Mutating a nanobody against a phasin domain protein

The target was a phasin domain-containing protein from Phyllobacterium, or possibly one domain of it. The binding site spanned a helical surface, rich in acidic residues with hydrophobic patches among them, and part of the C-terminal loop.

Target sequence: MAIDWITTLQEQADFATQIAEDVNQTLDLPDLTPGQASRLYRTVEQGAQTFDRIIDEMEQHDLDVSLTAAAETIADVWTNLSVATANKVRVLQGLAPIEFPRSKDEA

Starting nanobody: QVQLVESGGGMVQPGGSLRLSCAASGFTLKRFTNSWVRRAPGKGPEWVSTISSGFGGTSYADSVKGRFTISRDNAKNTLYLQMNSLKPEDTALYYCTAELGGSPLVRGPPVDYWGQGTQVTVSS

Predicted structure:
Amino acid sequence: MAIDWITTLQEQADFATQIAEDVNQTLDLPDLTPGQASRLYRTVEQGAQTFDRIIDEMEQHDLDVSLTAAAETIADVWTNLSVATANKVRVLQGLAPIEFPRSKDEA
Amino acid sequence: QVQLVESGGGMVQPGGSLRLSCAASGFTLKRFTNSWVRRAPGKGPEWVSTISSGFGGTSYADSVKGRFTISRDNAKNTLYLQMNSLKPEDTALYYCTAELGGSPLVRGPPVDYWGQGTQVTVSS
């Protein structure tokens, strides 16, 4: 199977960018409920899991560093989206955001 | 709920070996840059080793190169540090971390998840 990695990554980058715009706007809504945030998180996770599988397939090939660097950038978008939506769910449920390391905080 | 739990620490004689484990729950470890960081008594944190997100490139502090090996088992969502030829100066509380540097497309600060640490003591 000949995979066009450039086109695949371009399509995935466009998709991740559009989802990021939608997520950023949705998370700012003043009337967002915990249930709505949870559904957004699960939708983000579906996209992230799809991209995890693309990464896994890329690992089975000896691909040029420019392709793997582009894939890492897209993966970072999905991971940031997953964290942002998970944090919003926690805040709306009255829980603290995901914990910061004590020793890394200022003194 | 996000959690990193280190284990495998203990007391060992100089020249000995230990394998540290860090089990992640509530998130996919491979999506983050994972590091081991240690804090010796009375000192600040010292970076030990990193395995990058996704494709798994590794790097080591000069003080541990050739003696320590970082690895990740994605199926078990677990990070490891194999420590060989241990020295008294390796005595420290060892932390597992998962780091995300942020994205220009996503609002939010960078995140850094840390475990509680596991103690390694190397003494005669």

Residues were numbered sequentially along each chain, not by an antibody scheme. Every structure, and every gain, loss or lack of change, was estimated by computation rather than measured.

Initially, the binder's CDR1 paired basic side chains with target acids, CDR2 set a phenylalanine against the helices, and CDR3 reached from target N24 to the area around target N80. Each trial was compared with the reference, the best design up to that point, and its mutations were kept only if it did better.

Trial 1 combined F32->M in CDR1 with F55->Y in CDR2, and the modelled interface deteriorated sharply. Binder F32 had rested on target T79 and V83, and binder F55 among target I55, M58, E59, T68, A71 and E72. The variant could not be placed reliably, so neither aromatic position could be singled out as the cause.

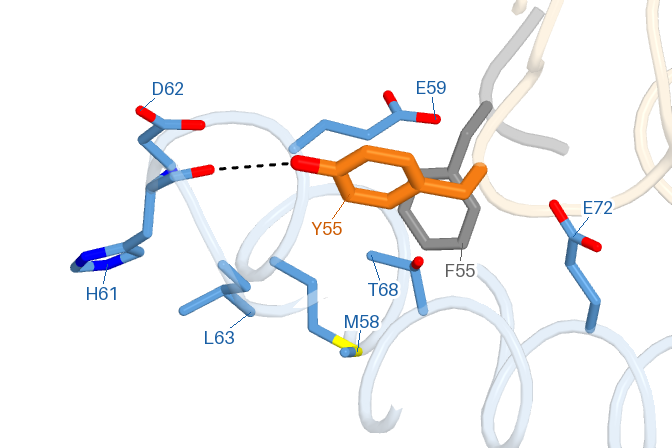
Binder F55->Y near target M58, E59, T68 and E72, with the old side chain gray, the new one orange and target residues blue. Here and below, any dashes link polar atoms that lie close in one sampled model; the text goes by what most predictions agree on, which may be fewer bonds.

Trial 2 introduced S103->M and V106->D in CDR3 and greatly underperformed in silico. Both original residues had lain against target N80, with the valine also meeting target L81. No dependable binding geometry emerged. Burying a carboxylate beside a leucine was a plausible penalty, although the methionine may have contributed.

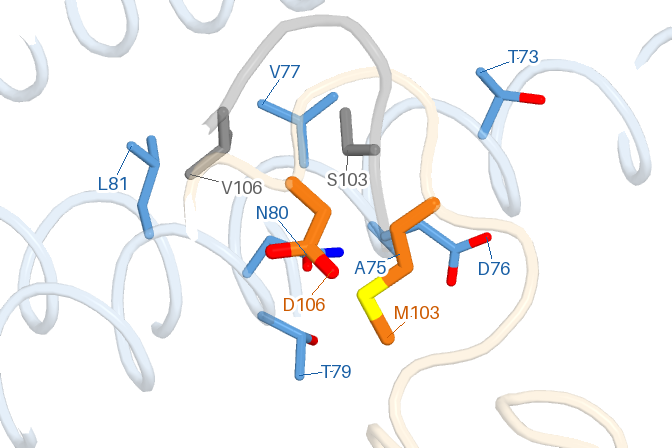
Binder V106->D and S103->M, overlaid on the reference pose near target D76, V77, N80 and L81.

In trial 3, F32->T in CDR1 and S103->G in CDR3 made the design much less likely to bind, by the model. Its position on the target was uncertain. Both side chains had shrunk, presumably leaving less surface to cover target T79 and V83 in the first case and target N80 in the second.

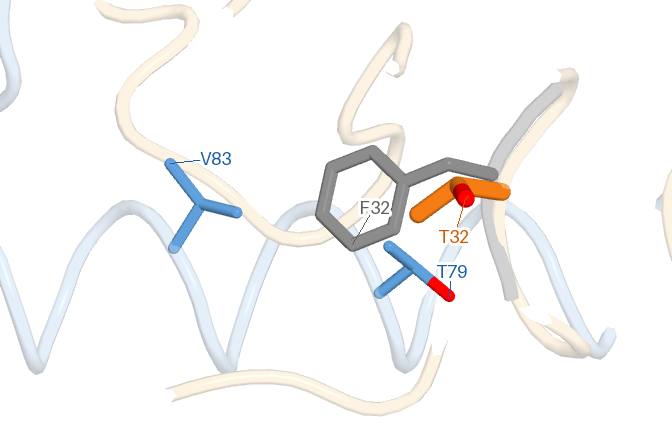
Binder F32->T, overlaid on the reference pose beside target T79 and V83.

Trial 4 paired K30->N in CDR1 with F55->Y in CDR2, and it underperformed in silico by a wide margin. Binder K30 had formed salt bridges with target D56 and E59, which a neutral asparagine could not reproduce, while tyrosine added a hydroxyl to a closely surrounded ring. With no trustworthy structure, either remained a possible cause.

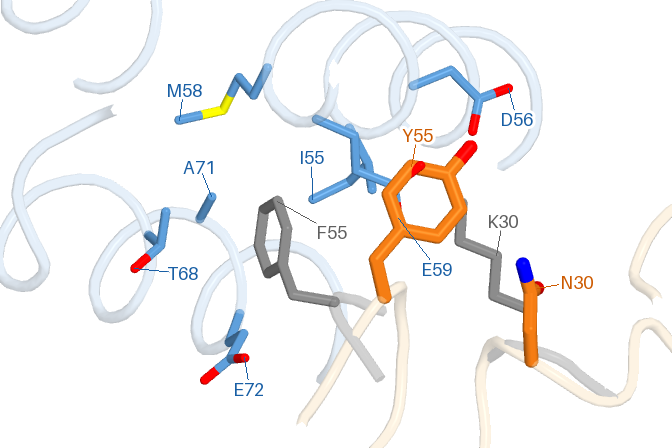
Binder F55->Y and K30->N, overlaid on the reference pose near target I55, D56, M58 and E59.

Trial 5 tested G54->A alone in CDR2, and the modelled interface improved. The glycine had only grazed target E59, whereas alanine packed against target I55. Binder framework residue V2 also gained contact with target F100. The added methyl probably filled a small hydrophobic space and may have steadied the loop. This variant became the reference.

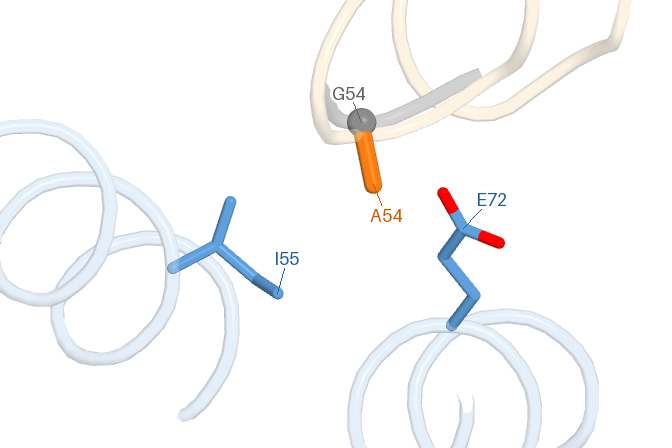
Binder G54->A with target I55 and E72.

Trial 6 made F27->V and K30->N in CDR1, and the modelled interface deteriorated severely. Binder F27 had merely brushed target F100, but binder K30 had paired with target D56 and E59. Neither replacement held a lasting contact. The missing salt bridges seemed the larger loss, though the two mutations were not separated.

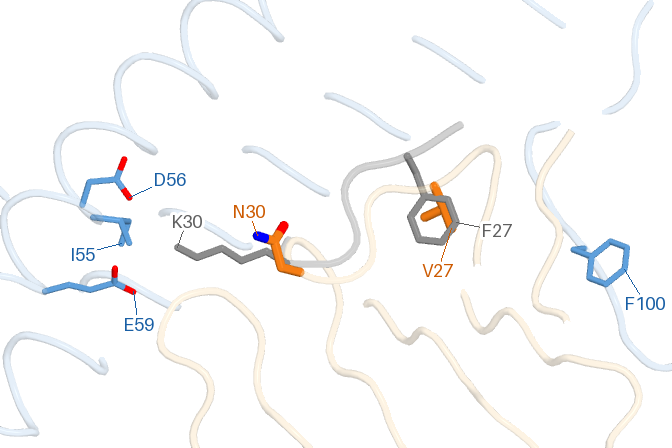
Binder K30->N and F27->V with target I55, D56, E59 and F100.

With V106->S and D112->N in CDR3, the design of trial 7 was far less likely to bind, by the model. Serine kept the valine's contact with target N80 but lost target L81. Asparagine gave up the aspartate's salt bridge to target R102 and lay against target F100. Binder R107 also lost its backbone hydrogen bond to target N24, so both hydrophobic and polar losses could have mattered.

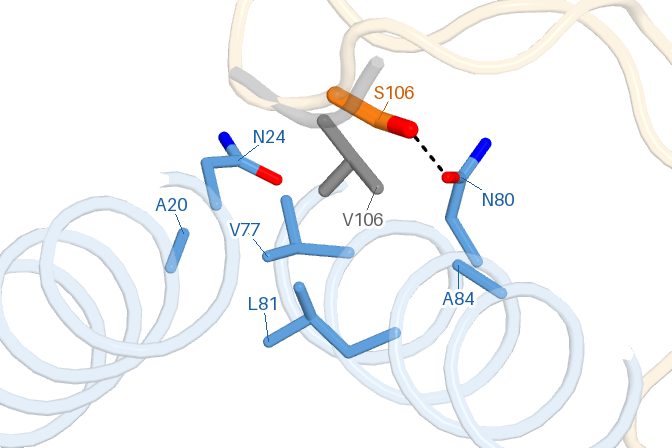
Binder V106->S with target V77, N80, L81 and A84.

Trial 8, carrying K30->R in CDR1 and D112->E in CDR3, outperformed the reference in silico. Arginine preserved the salt bridges to target D56 and E59 and added packing against target I55. Glutamate lost the bridge to target R102, only skimming that residue and target F100. The arginine's longer reach offered the readier explanation, but its effect was not isolated. Both mutations joined G54->A in the reference.

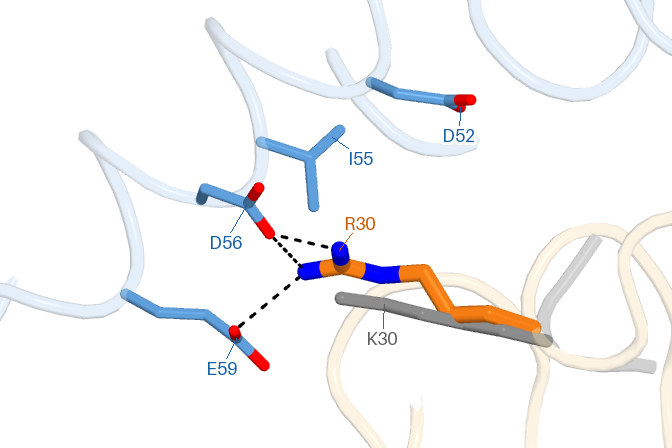
Binder K30->R with target D52, I55, D56 and E59.

In trial 9, V106->I and Y113->N in CDR3 caused the modelled interface to deteriorate. The binder shifted, and isoleucine met target A84 in place of N80 and L81. Asparagine retained none of the tyrosine's packing on target I98 and F100. Binder F27, F32 and L100 now gathered against target F100, but this apparently did not make up for the contacts lost.

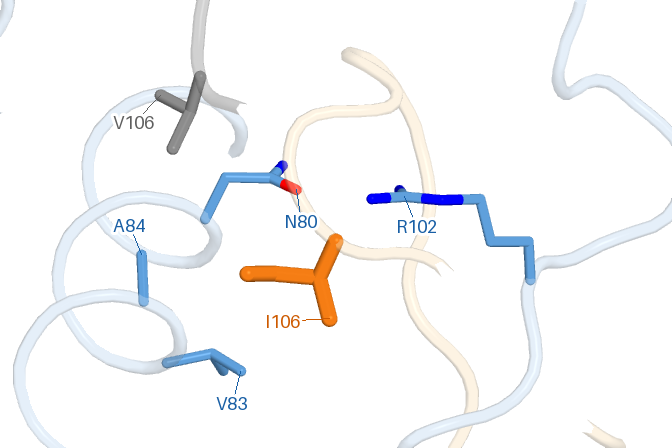
Binder V106->I near target N80, V83, A84 and R102, with the earlier binder overlaid on the new pose.

Trial 10 brought together F32->H in CDR1 and S53->N in CDR2, and it underperformed badly in silico. Histidine scarcely reached target T79 and lost the phenylalanine's contact with target V83. Asparagine formed a hydrogen bond to target D76, which serine had hardly touched. A new polar bond was perhaps a poor exchange for hydrophobic packing.

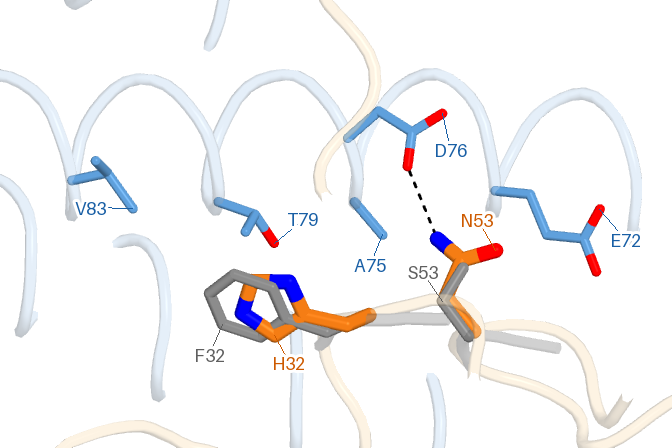
Binder F32->H and S53->N with target E72, D76, T79 and V83.

Trial 11 placed L100->H and S103->W in CDR3, leaving the design much less likely to bind, by the model. Tryptophan extended the serine's contact with target N80 to target T73, D76 and V77. Histidine kept target T79 but traded the leucine's contacts with target N80 and V83 for target D76. Binder R107 also lost hydrogen bonding and packing at target N24. The broader reach of tryptophan evidently did not compensate.

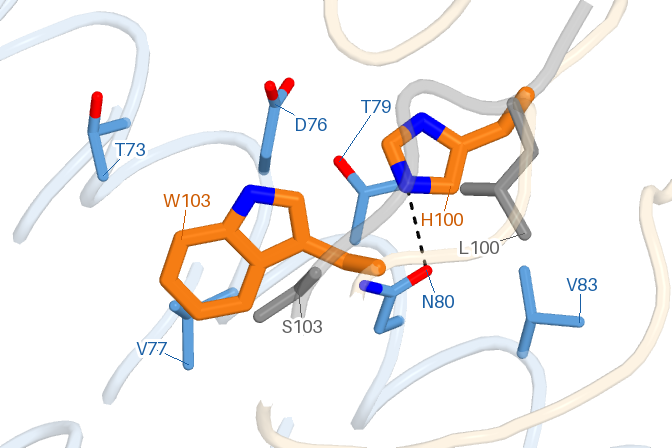
Binder S103->W and L100->H with target T73, D76, V77, T79, N80 and V83.

After F32->S in CDR1 and V106->Q in CDR3, in trial 12, the modelled interface deteriorated greatly. No reliable arrangement of the complex was found. Both mutations put polar groups where hydrophobic side chains had covered target V83 and L81, a likely reason for the decline.

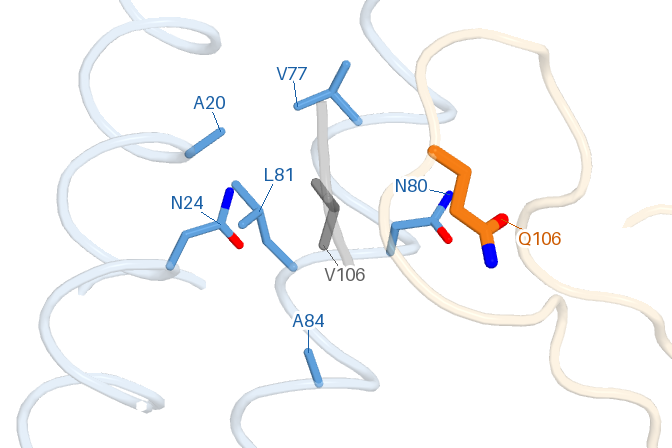
Binder V106->Q, overlaid on the reference pose near target V77, N80, L81 and A84.

Trial 13 made the single CDR1 mutation R31->G, which strongly underperformed in silico. The arginine had formed salt bridges with target E45 and D52, and had engaged target T79 through packing and a backbone hydrogen bond. Glycine made only glancing contact with target D76 and T79, and binder A54 came away from target I55. Here the loss traced to one position, probably because arginine supplied both charge and packing.

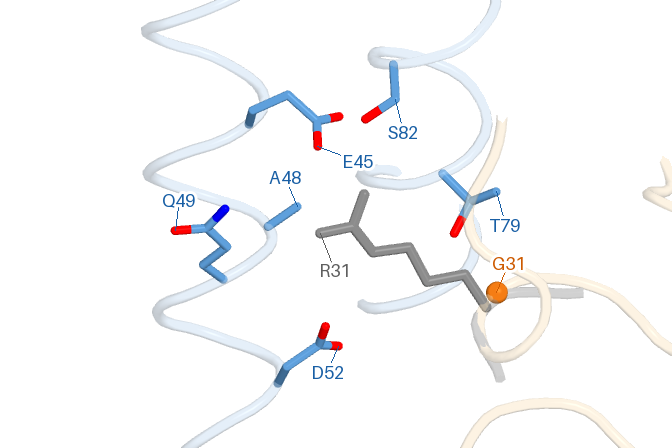
Binder R31->G with target E45, Q49, D52 and T79.

Trial 14 combined F55->Y in CDR2 with G101->Q in CDR3, and binding became far less likely, by the model. Glutamine kept the glycine's backbone hydrogen bond to target N80. Tyrosine stayed against target M58, E59, T68 and E72 but lost target I55 and A71. Its hydroxyl may have kept the ring from seating fully, an inference consistent with trials 1 and 4.

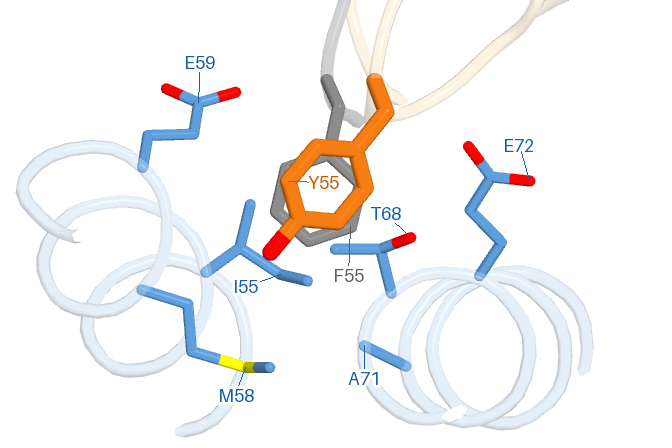
Binder F55->Y with target I55, M58, E59, T68, A71 and E72.

In trial 15, S53->T alone in CDR2 underperformed in silico. Like serine, threonine sat at the margin of target E72 and D76. Elsewhere, binder V111 and W114 gained contacts with target F100 and P101, respectively. The contacts did not explain the decline.

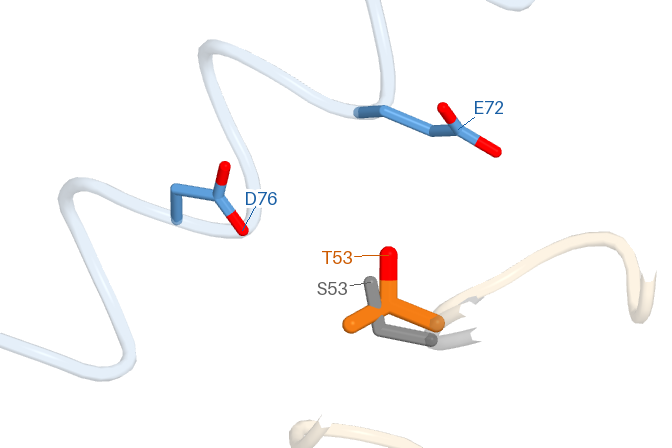
Binder S53->T with target E72 and D76.

Trial 16 introduced G101->K and G102->L in CDR3, and the modelled interface improved. Lysine kept the backbone hydrogen bond to target N80 and added packing and a salt bridge at target D76. Leucine, like the glycine before it, only brushed target N80, while binder S103 gained a backbone hydrogen bond to that residue. The new charge pair was a plausible source of the gain, as was a stiffer loop. Both mutations entered the reference.

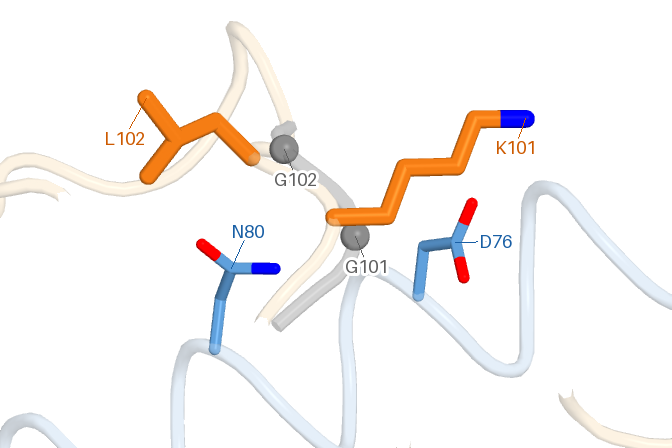
Binder G101->K and G102->L with target D76 and N80.

Trial 17 tested V106->D by itself in CDR3, and the design was much less likely to bind, by the model. The valine had packed against target N80 and L81, whereas the variant had no well-defined placement. Aspartate alone was thus enough for a large loss, probably because its charge was costly to strip of water at a hydrophobic site.

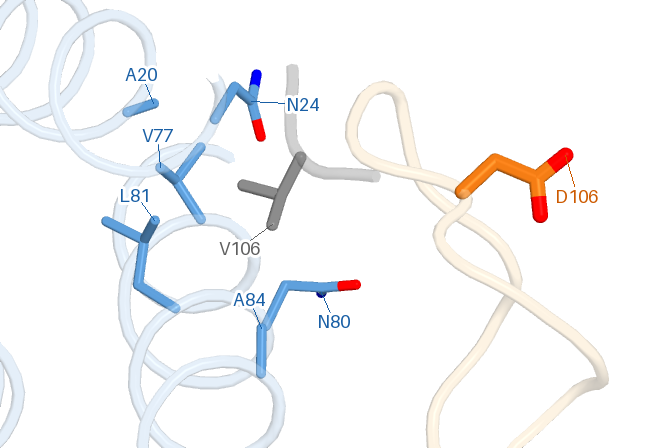
Binder V106->D, overlaid on the reference pose near target V77, N80, L81 and A84.

Trial 18 paired S53->V in CDR2 with L100->T in CDR3, and the modelled interface deteriorated steeply. Valine made firmer contact with target E72 than serine had, but threonine hardly reached target T79, N80 and V83, which leucine had covered. Binder K101 lost its salt bridge and binder S103 its backbone hydrogen bond, suggesting that the leucine had helped position the loop.

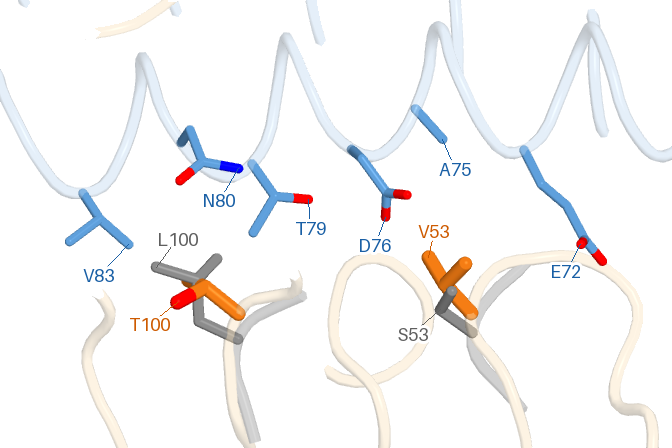
Binder L100->T and S53->V with target E72, D76, T79, N80 and V83.

Trial 19, with R30->L in CDR1 and Y113->F in CDR3, heavily underperformed in silico. Leucine kept neither the arginine's salt bridges to target D56 and E59 nor its packing on target I55. Phenylalanine settled against target I98, which the tyrosine by then touched only lightly. As with K30->N, the missing positive charge was the likeliest cause.

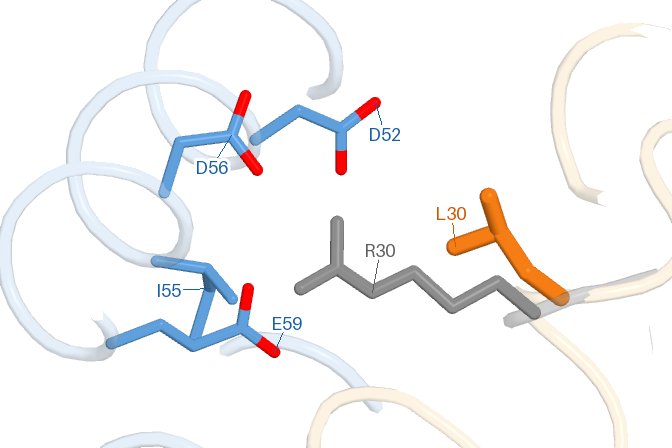
Binder R30->L with target D52, I55, D56 and E59.

The best design overall was that of trial 16, carrying K30->R, G54->A, G101->K, G102->L and D112->E. It far outperformed the starting nanobody in silico, and its interface was predicted with confidence.

Final nanobody: QVQLVESGGGMVQPGGSLRLSCAASGFTLRRFTNSWVRRAPGKGPEWVSTISSAFGGTSYADSVKGRFTISRDNAKNTLYLQMNSLKPEDTALYYCTAELKLSPLVRGPPVEYWGQGTQVTVSS

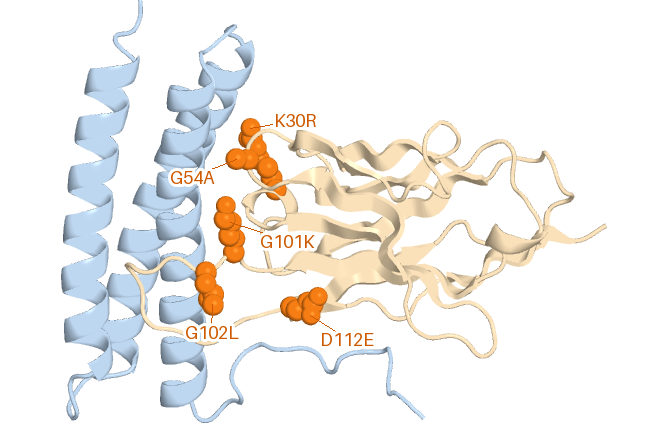
The final complex, with the target pale blue, the binder pale orange and side chains that differ from the start as orange spheres.

Against this target, the predictions favored long, positively charged side chains facing the acidic helices: binder R30 at target D56 and E59, binder R31 at target E45 and D52, and binder K101 at target D76. Of these, only R31 was tested alone. Between the charges they favored well-fitted hydrophobic groups, with binder A54 and F55 around target I55, binder F32 and L100 over target T79 and V83, and binder V106 against target N80 and L81. The binder's CDR3 backbone supplied hydrogen bonds to target N24 and N80, and binder R107, never mutated, paired with target D28.

The predictions disfavored designs that removed the charge at binder position 30 or 31, replaced binder F32 or L100, added a hydroxyl to binder F55, enlarged binder S53, or put a polar or acidic group at binder position 106, although much of that evidence came from paired mutations. What they favored was keeping this charged and hydrophobic core while adding contacts at its edges.